Researcher: The target is small ribosomal subunit protein uS10.

Target sequence: MSDNQRIRIRLKAFDHRLIDRSTREIVETARRTGAIIRGPILLPTKIERYTVLISPNIDKDARDQYEIRTHKRLVDISEPTDKTVDALMKLDLAAGVDVQIELLNKKSGA

Starting minibinder: EEFRRRKRRVRRRFRQAYEEAKKRSGGNPENILIGLKYFQRMQRAVNRLEAEEEERRRRRRRRQ

Co-folded model of the target and the binder:
């Protein structure tokens, strides 16, 4: 009969402003079509640090530290419709945001 | 400019493919996931194009 279909969208980006804007666009678009939105959930940012020694003896402070930050967001959509998908397909998300679509099955444990 | 046009073209192709797939399936409930997978693929294609353009720009800077 009716299944409570839940879709999870995982968003990843290197720019926190970019991912927040894109997350907002997705949530607003889905909400306009009548879907029930849970989130966004801010997942822990992945931080990778690298130290590069530029020159052994020319500049004492020639250590460059580089960080790569991967920001992550999670949005769950309950009861998505054809209109939800149509609206999302028309959305022009900025480049640099990865989108992962997962199907969450029905009832969660507790 | 030309890079912007390529992104529009990529999006247009995926949107067209989605509409064709939607017609074939006739509103099957599983179409929601399939449609969202088109959205995922479209975004990933746009991201790939952006990455290629950034690499191209990096190479030009090194030649100066």
């Amino acid at each position: 009969m009716s299944d409570n279909q839940r879709i999870r969208i995982r968003l990843k980006a290197f720019d926190h402003r970019l991912i927040d804007r894109s997350t907002r666009e997705i949530v607003e678009t889905a909400r306009r079509t009548g879907a029930i939105i849970r989130g966004p959930i801010l997942l822990p940012t992945k931080i990778e640090r690298y130290t590069v020694l530029i020159s052994p003896n020319i500049d004492k402070d020639a250590r460059d530290q580089y960080e790569i930050r991967t920001h992550k967001r999670l949005v769950d959509i309950s009861e998505p419709t054809d209109k939800t998908v149509d609206a999302l397909m028309k959305l022009d998300l900025a480049a640099g945001v990865d989108v992962q679509i997962e199907l969450l099955n029905k009832k969660s444990g507790a | 400019e030309e890079f912007r046009r390529r992104k529009r073209r990529v999006r247009r192709r995926f949107r067209q493919a989605y509409e064709e797939a939607k017609k074939r399936s006739g509103g099957n409930p599983e179409n929601i996931l399939i449609g969202l997978k088109y959205f995922q693929r479209m975004q990933r294609a746009v991201n790939r194009l952006e990455a290629e353009e950034e690499e191209r720009r990096r190479r030009r800077r090194r030649r100066q």

Modeller: All structures and outcomes here are computed rather than measured, so real binding may differ.

Researcher: Binder Ile32 rests against target Pro80, Thr81, Asp82 and Val85, and binder Leu36 against target Ile7, Val85 and Ile101. After I32E/L36I, is binding more or less avid?

Modeller: Less avid, the prediction suggests. Ile36 trades target Val85 for Leu103. Glu32 loses the packing and sits near target Asp82, which probably repels it.

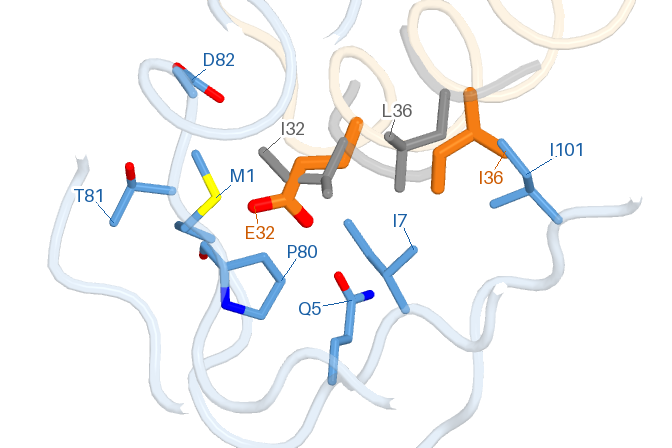
I32E/L36I near target Ile7, Pro80, Asp82 and Ile101, with old side chains gray, new ones orange and target residues blue. Here and below, any dashes link polar atoms that lie close in one sampled model; the text goes by what most predictions agree on, which may be fewer bonds.

Researcher: Binder Lys37 hydrogen-bonds to the backbone of target Ile101, and binder Gln43 to that of target Ala94 and Val97. Does binding drop with K37R/Q43Y?

Modeller: Yes, predicted binding drops sharply. No reliable placement of the binder emerges, so contacts cannot explain why.

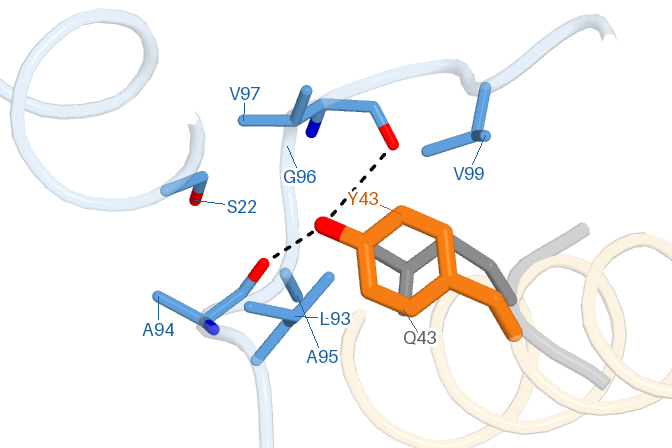
Q43Y with target Leu93, Ala94, Val97 and Val99.

Researcher: Binder Lys22 forms a salt bridge with target Asp86. How does K22R/L36I fare, again replacing the leucine beside target Val85?

Modeller: It fares better in the model and becomes the template for further edits. Arg22 bridges both target Asp82 and Asp86, while Ile36 touches target Ile7 and Ile101 through Leu103. Binder Asn28 and Asn31 also gain hydrogen bonds to that Asp82. Arginine's broad charged tip may organize this network, though neither edit is isolated.

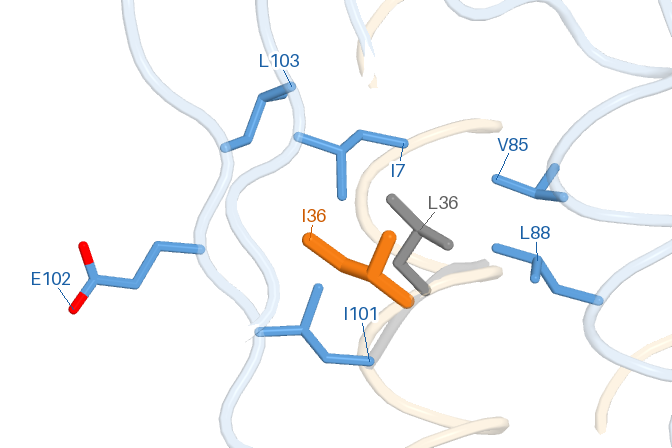
L36I with target Ile7, Val85, Ile101 and Leu103.

Researcher: Binder Phe14 grazes target Met89, binder Arg22 holds those aspartates, and binder Leu33 meets target Leu103. Could F14D/R22Q/L33Y tighten the hold?

Modeller: No, a far looser hold is expected, with no trustworthy bound arrangement. Removing positive charge and adding negative charge may suit this acidic surface poorly.

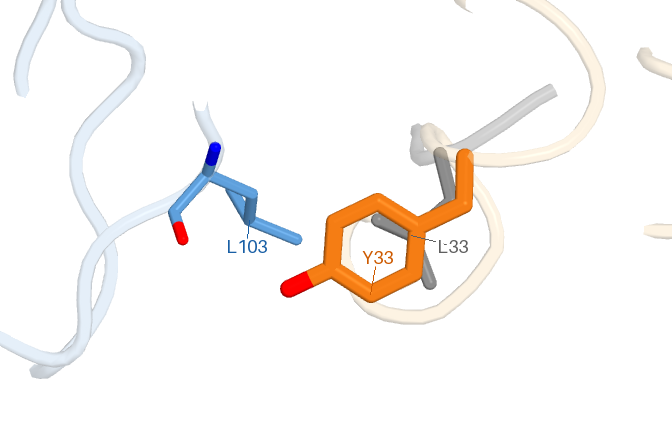
L33Y, overlaid on the earlier design's pose, with target Leu103.

Researcher: Binder Arg11 pairs with target Asp92 and bonds to the target's Leu93 backbone; binder Val46 contacts target Ala95. Does R11Q/V46L retain less affinity?

Modeller: Yes, much less predicted affinity. Gln11 keeps only a hydrogen bond to target Asp92, Leu46 scarcely reaches target Ala95, and binder Arg15 also loses its salt bridge. The lost charge pairing plausibly contributes.

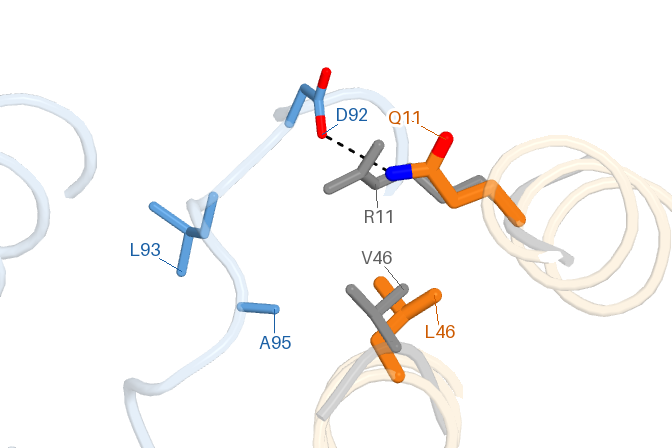
R11Q/V46L with target Asp92, Leu93 and Ala95.

Researcher: Binder Glu1 has no lasting target contact. Is E1N harmful or helpful?

Modeller: Helpful, as computed, so it joins the template. Asn1 makes no stable contact either, leaving the gain unexplained.

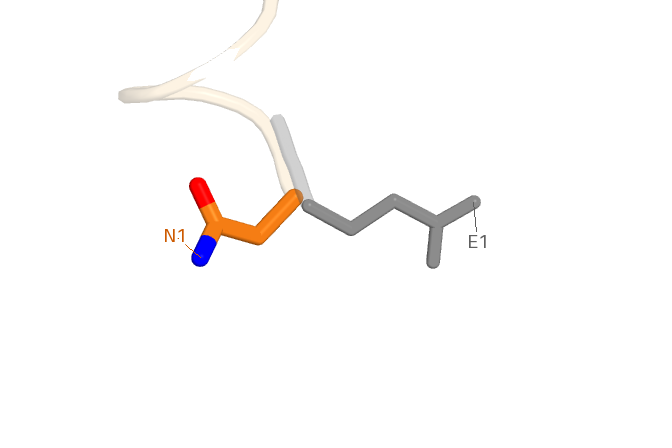
E1N, with no target residue close enough to draw.

Researcher: Binder Tyr18 bonds to target Asp86 and leans on target Met89; binder Ile36 touches target Ile7, Ile101 and Leu103. Does Y18W/I36V bind more or less avidly?

Modeller: Less avidly, by prediction. Trp18 adds target Val85 but drops the hydrogen bond, and the shorter Val36 misses target Leu103. Binder Arg22 and Asn31 lose bonds to target Asp82, so a frayed polar network may contribute.

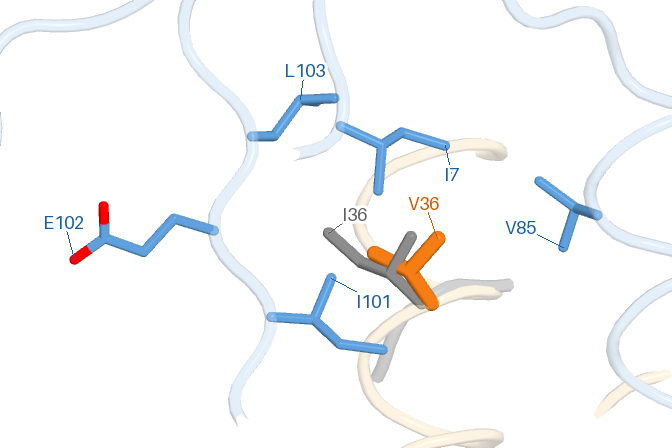
I36V with target Ile7, Ile101 and Leu103.

Researcher: Binder Arg15 bonds to the target backbone from Met89 to Leu91 and pairs with target Asp92; binder Pro29 skims target Gln5. Does binding fall with R15L/P29T?

Modeller: Yes, modelled binding falls. Thr29 gains a hydrogen bond to target Gln5, but Leu15 merely touches target Met89. Exposed carbonyls at this target helix's end probably favor arginine's hydrogen-bond donors.

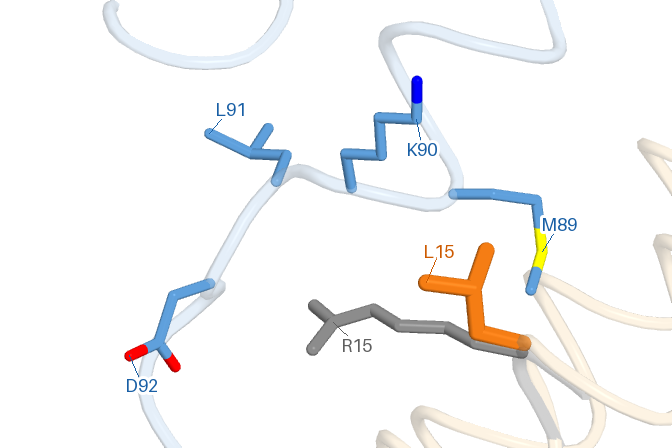
R15L with target Met89 through Asp92.

Researcher: Binder Leu33 meets target Leu103, while binder Gln40 lies across target Val99 and Ile101, bonding to the latter's backbone. How does L33P/Q40K compare with the template?

Modeller: It is predicted to fare far worse. Pro33 keeps its contact, but Lys40 loses target Val99 and the backbone bond. That loss may matter, and proline may also strain the binder's second helix.

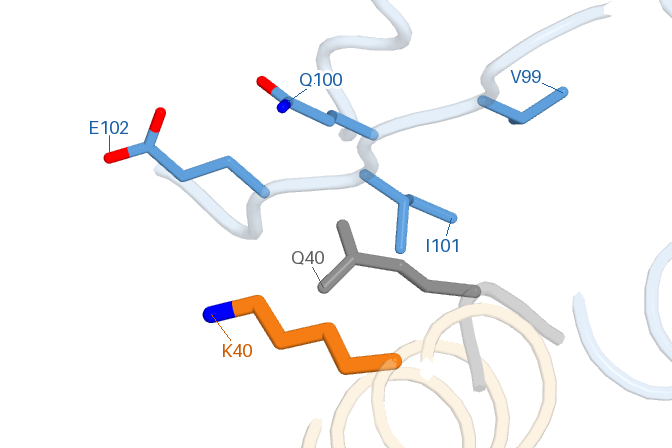
Q40K with target Val99 through Glu102.

Researcher: Binder Arg11 pairs with target Asp92, and binder Asn31 bonds to target Asp82. Could R11S/N31K grip more tightly?

Modeller: No, the computed grip is looser. Ser11 makes no lasting contact, Lys31 touches target Asp82 without bonding, and binder Arg22 loses its bridge there. Both acidic sites seem less well served.

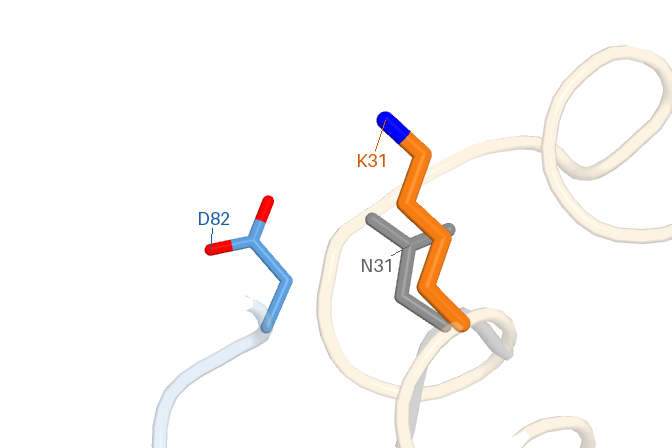
N31K with target Asp82.

Researcher: Binder Arg12 has no consistent target partner. Does the R12E mutant lose affinity?

Modeller: No, expected affinity is about the same, and the template keeps Arg12. Glu12 also lacks a partner, presumably why reversing the charge is tolerated.

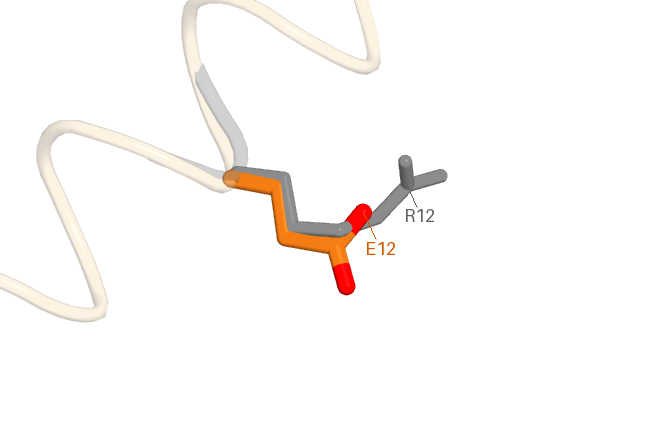
R12E, with no target residue near enough to show.

Researcher: Binder Ile32 now nestles among target Ile7, Pro80, Thr81, Val85 and Leu103, and binder Gln40 bonds to target Ile101. Does I32K/Q40E help or harm?

Modeller: It harms predicted binding. Glu40 preserves glutamine's contacts, but Lys32 keeps none of isoleucine's. This largely hydrophobic patch seems to disfavor either charge, although neither substitution there comes alone.

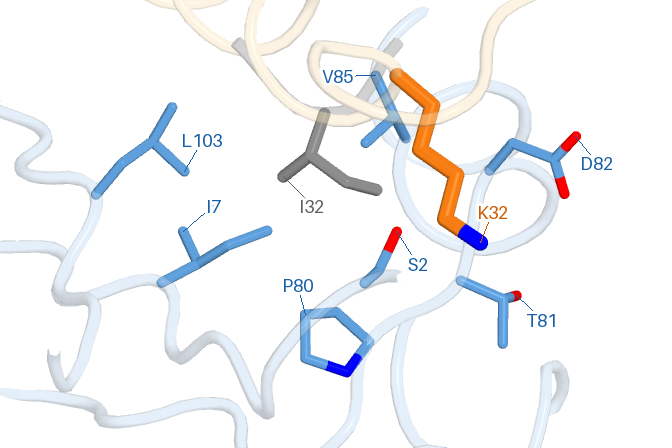
I32K with target Ile7, Pro80, Val85 and Leu103.

Researcher: Binder Ile32 covers that patch, binder Leu33 meets target Leu103, and binder Gln43 bonds to target Ala94 and Val97. Is I32V/L33N/Q43H more or less avid?

Modeller: Less avid in the model. Asn33 still touches target Leu103, but Val32 no longer does, and His43 loses the bond to target Ala94. Several small losses may add up.

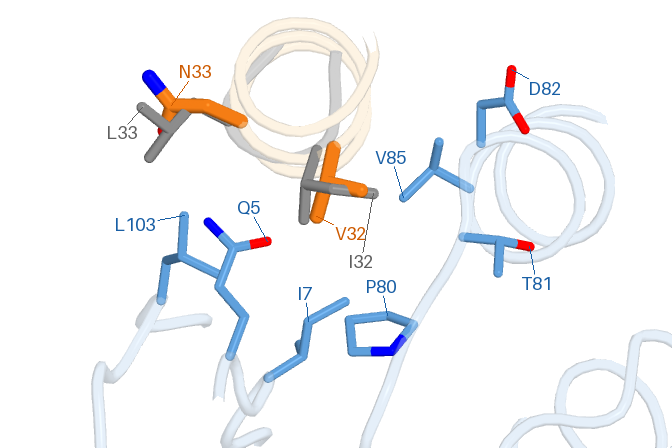
I32V/L33N with target Ile7, Pro80, Val85 and Leu103.

Researcher: Binder Lys7 has no regular contact, whereas binder Ile32 and Gln40 hold the hydrophobic patch and target Ile101. Does K7R/I32V/Q40I lower binding?

Modeller: Yes, predicted binding falls steeply. Arg7 stays unengaged, and Val32 loses target Ile7 and Leu103. Ile40's side chain cannot hydrogen-bond, and binder Arg44 also releases the target's Val99 backbone. Thinner packing and a less satisfied target strand are plausible causes.

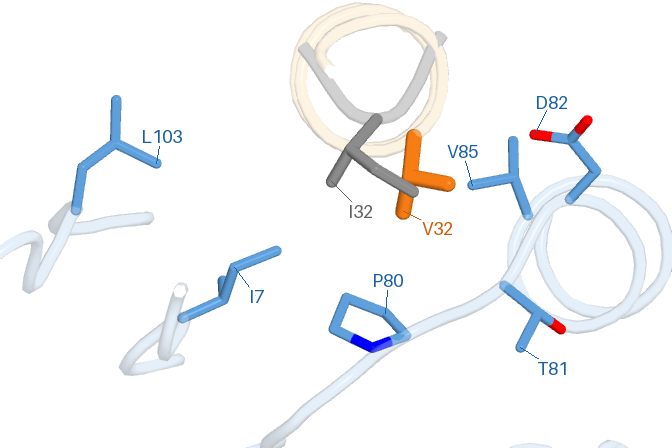
I32V with target Ile7, Pro80, Val85 and Leu103.

Researcher: Binder Asn28 bonds to target Asp82, while binder Leu33 and Glu50 touch target Leu103 and Ala95, respectively. How does N28K/L33R/E50G fare?

Modeller: Better, by prediction, and it becomes the template. Lys28 bonds to the target's Pro80 backbone and binder Ile32 gains target Gln5, while Arg33 and Gly50 hardly reach the old partners. The new contacts or added positive charge may help, but no single edit can be credited.

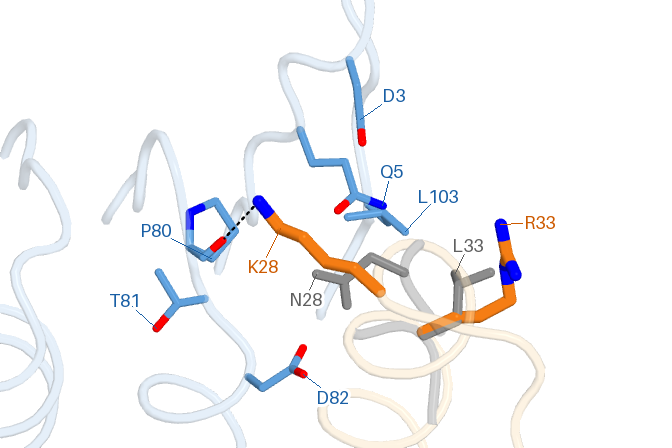
N28K/L33R with target Gln5, Pro80, Asp82 and Leu103.

Researcher: Binder Arg11 pairs with target Asp92, binder Ile36 touches target Ile7, Ile101 and Leu103, and binder Asn47 bonds to the target backbone at Gly96 and Val97. Does R11Q/I36F/N47D retain less affinity?

Modeller: Yes, computed affinity is lower. Phe36 reaches further, to target Ile77 and Leu88, and Asp47 adds a backbone bond at target Asp98 but sits near its negative charge. Gln11 only hydrogen-bonds to target Asp92. Poorer charge matching may outweigh the extra packing.

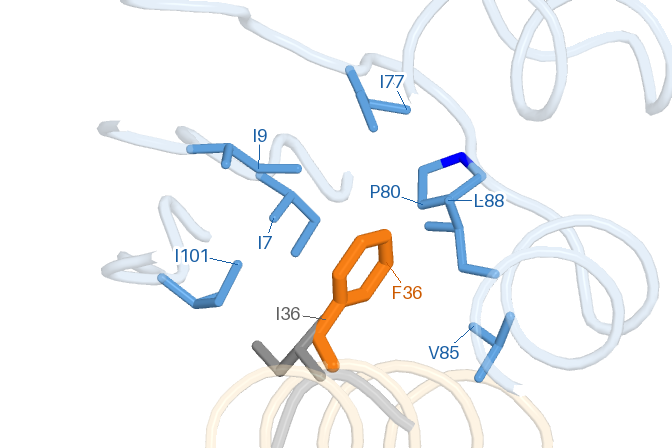
I36F with target Ile7, Ile77, Val85 and Leu88.

Researcher: Binder Ile36 has those same partners, and binder Gln43 lies against target Leu93 and Val99 while bonding to nearby backbone. Is I36L/Q43R harmful or helpful?

Modeller: Harmful, the model suggests. Both positions keep their partners, and Arg43 adds a bond to the target's Leu93 backbone. However, binder Arg11 loses its bond there, and binder Arg15 loses those to target Met89 and Lys90. The larger side chain may unsettle its neighbors.

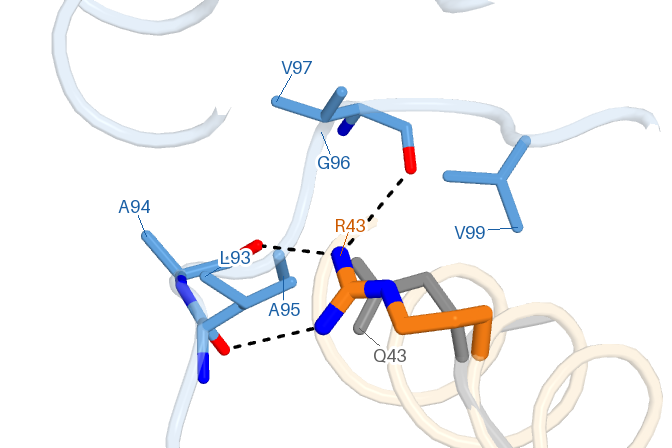
Q43R with target Leu93, Ala94, Val97 and Val99.

Researcher: Which design is best overall?

Modeller: The template carrying E1N/K22R/N28K/L33R/L36I/E50G, predicted to bind far better than the start.

Final sequence: NEFRRRKRRVRRRFRQAYEEARKRSGGKPENIRIGIKYFQRMQRAVNRLGAEEEERRRRRRRRQ

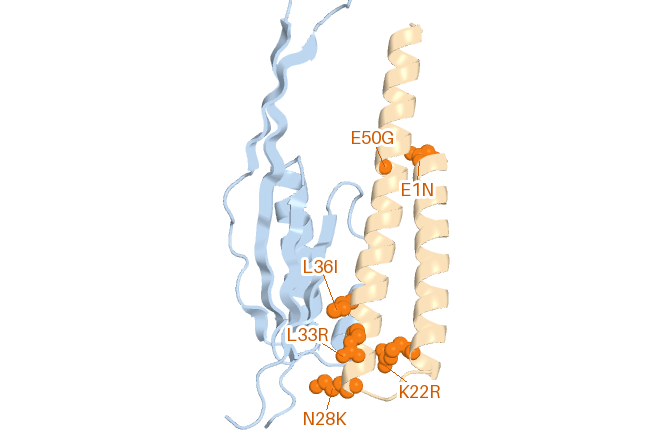
The final complex, with target pale blue, binder pale orange and side chains differing from the start as orange spheres.

Researcher: What does this target want from a binder?

Modeller: On the binder's first helix, the predictions favor arginines at 11 and 15 for target Asp92 and nearby backbone, arginine at 22 for target Asp82 and Asp86, and a hydrogen-bonding tyrosine at 18.

On the second, they favor isoleucines at 32 and 36 for the hydrophobic patch, and glutamines at 40 and 43 that both pack and bond to target backbone. Binder Arg44 and Asn47 extend that bonding, while binder Tyr38, Phe39 and Met42, never edited, cover the surface around target Leu88 and Met89.

The predictions disfavor charged or smaller residues at binder position 32, bulkier ones at 43, proline within the second helix, and losing salt bridges or backbone bonds. Most of these preferences are inferred from combined edits, so each remains tentative.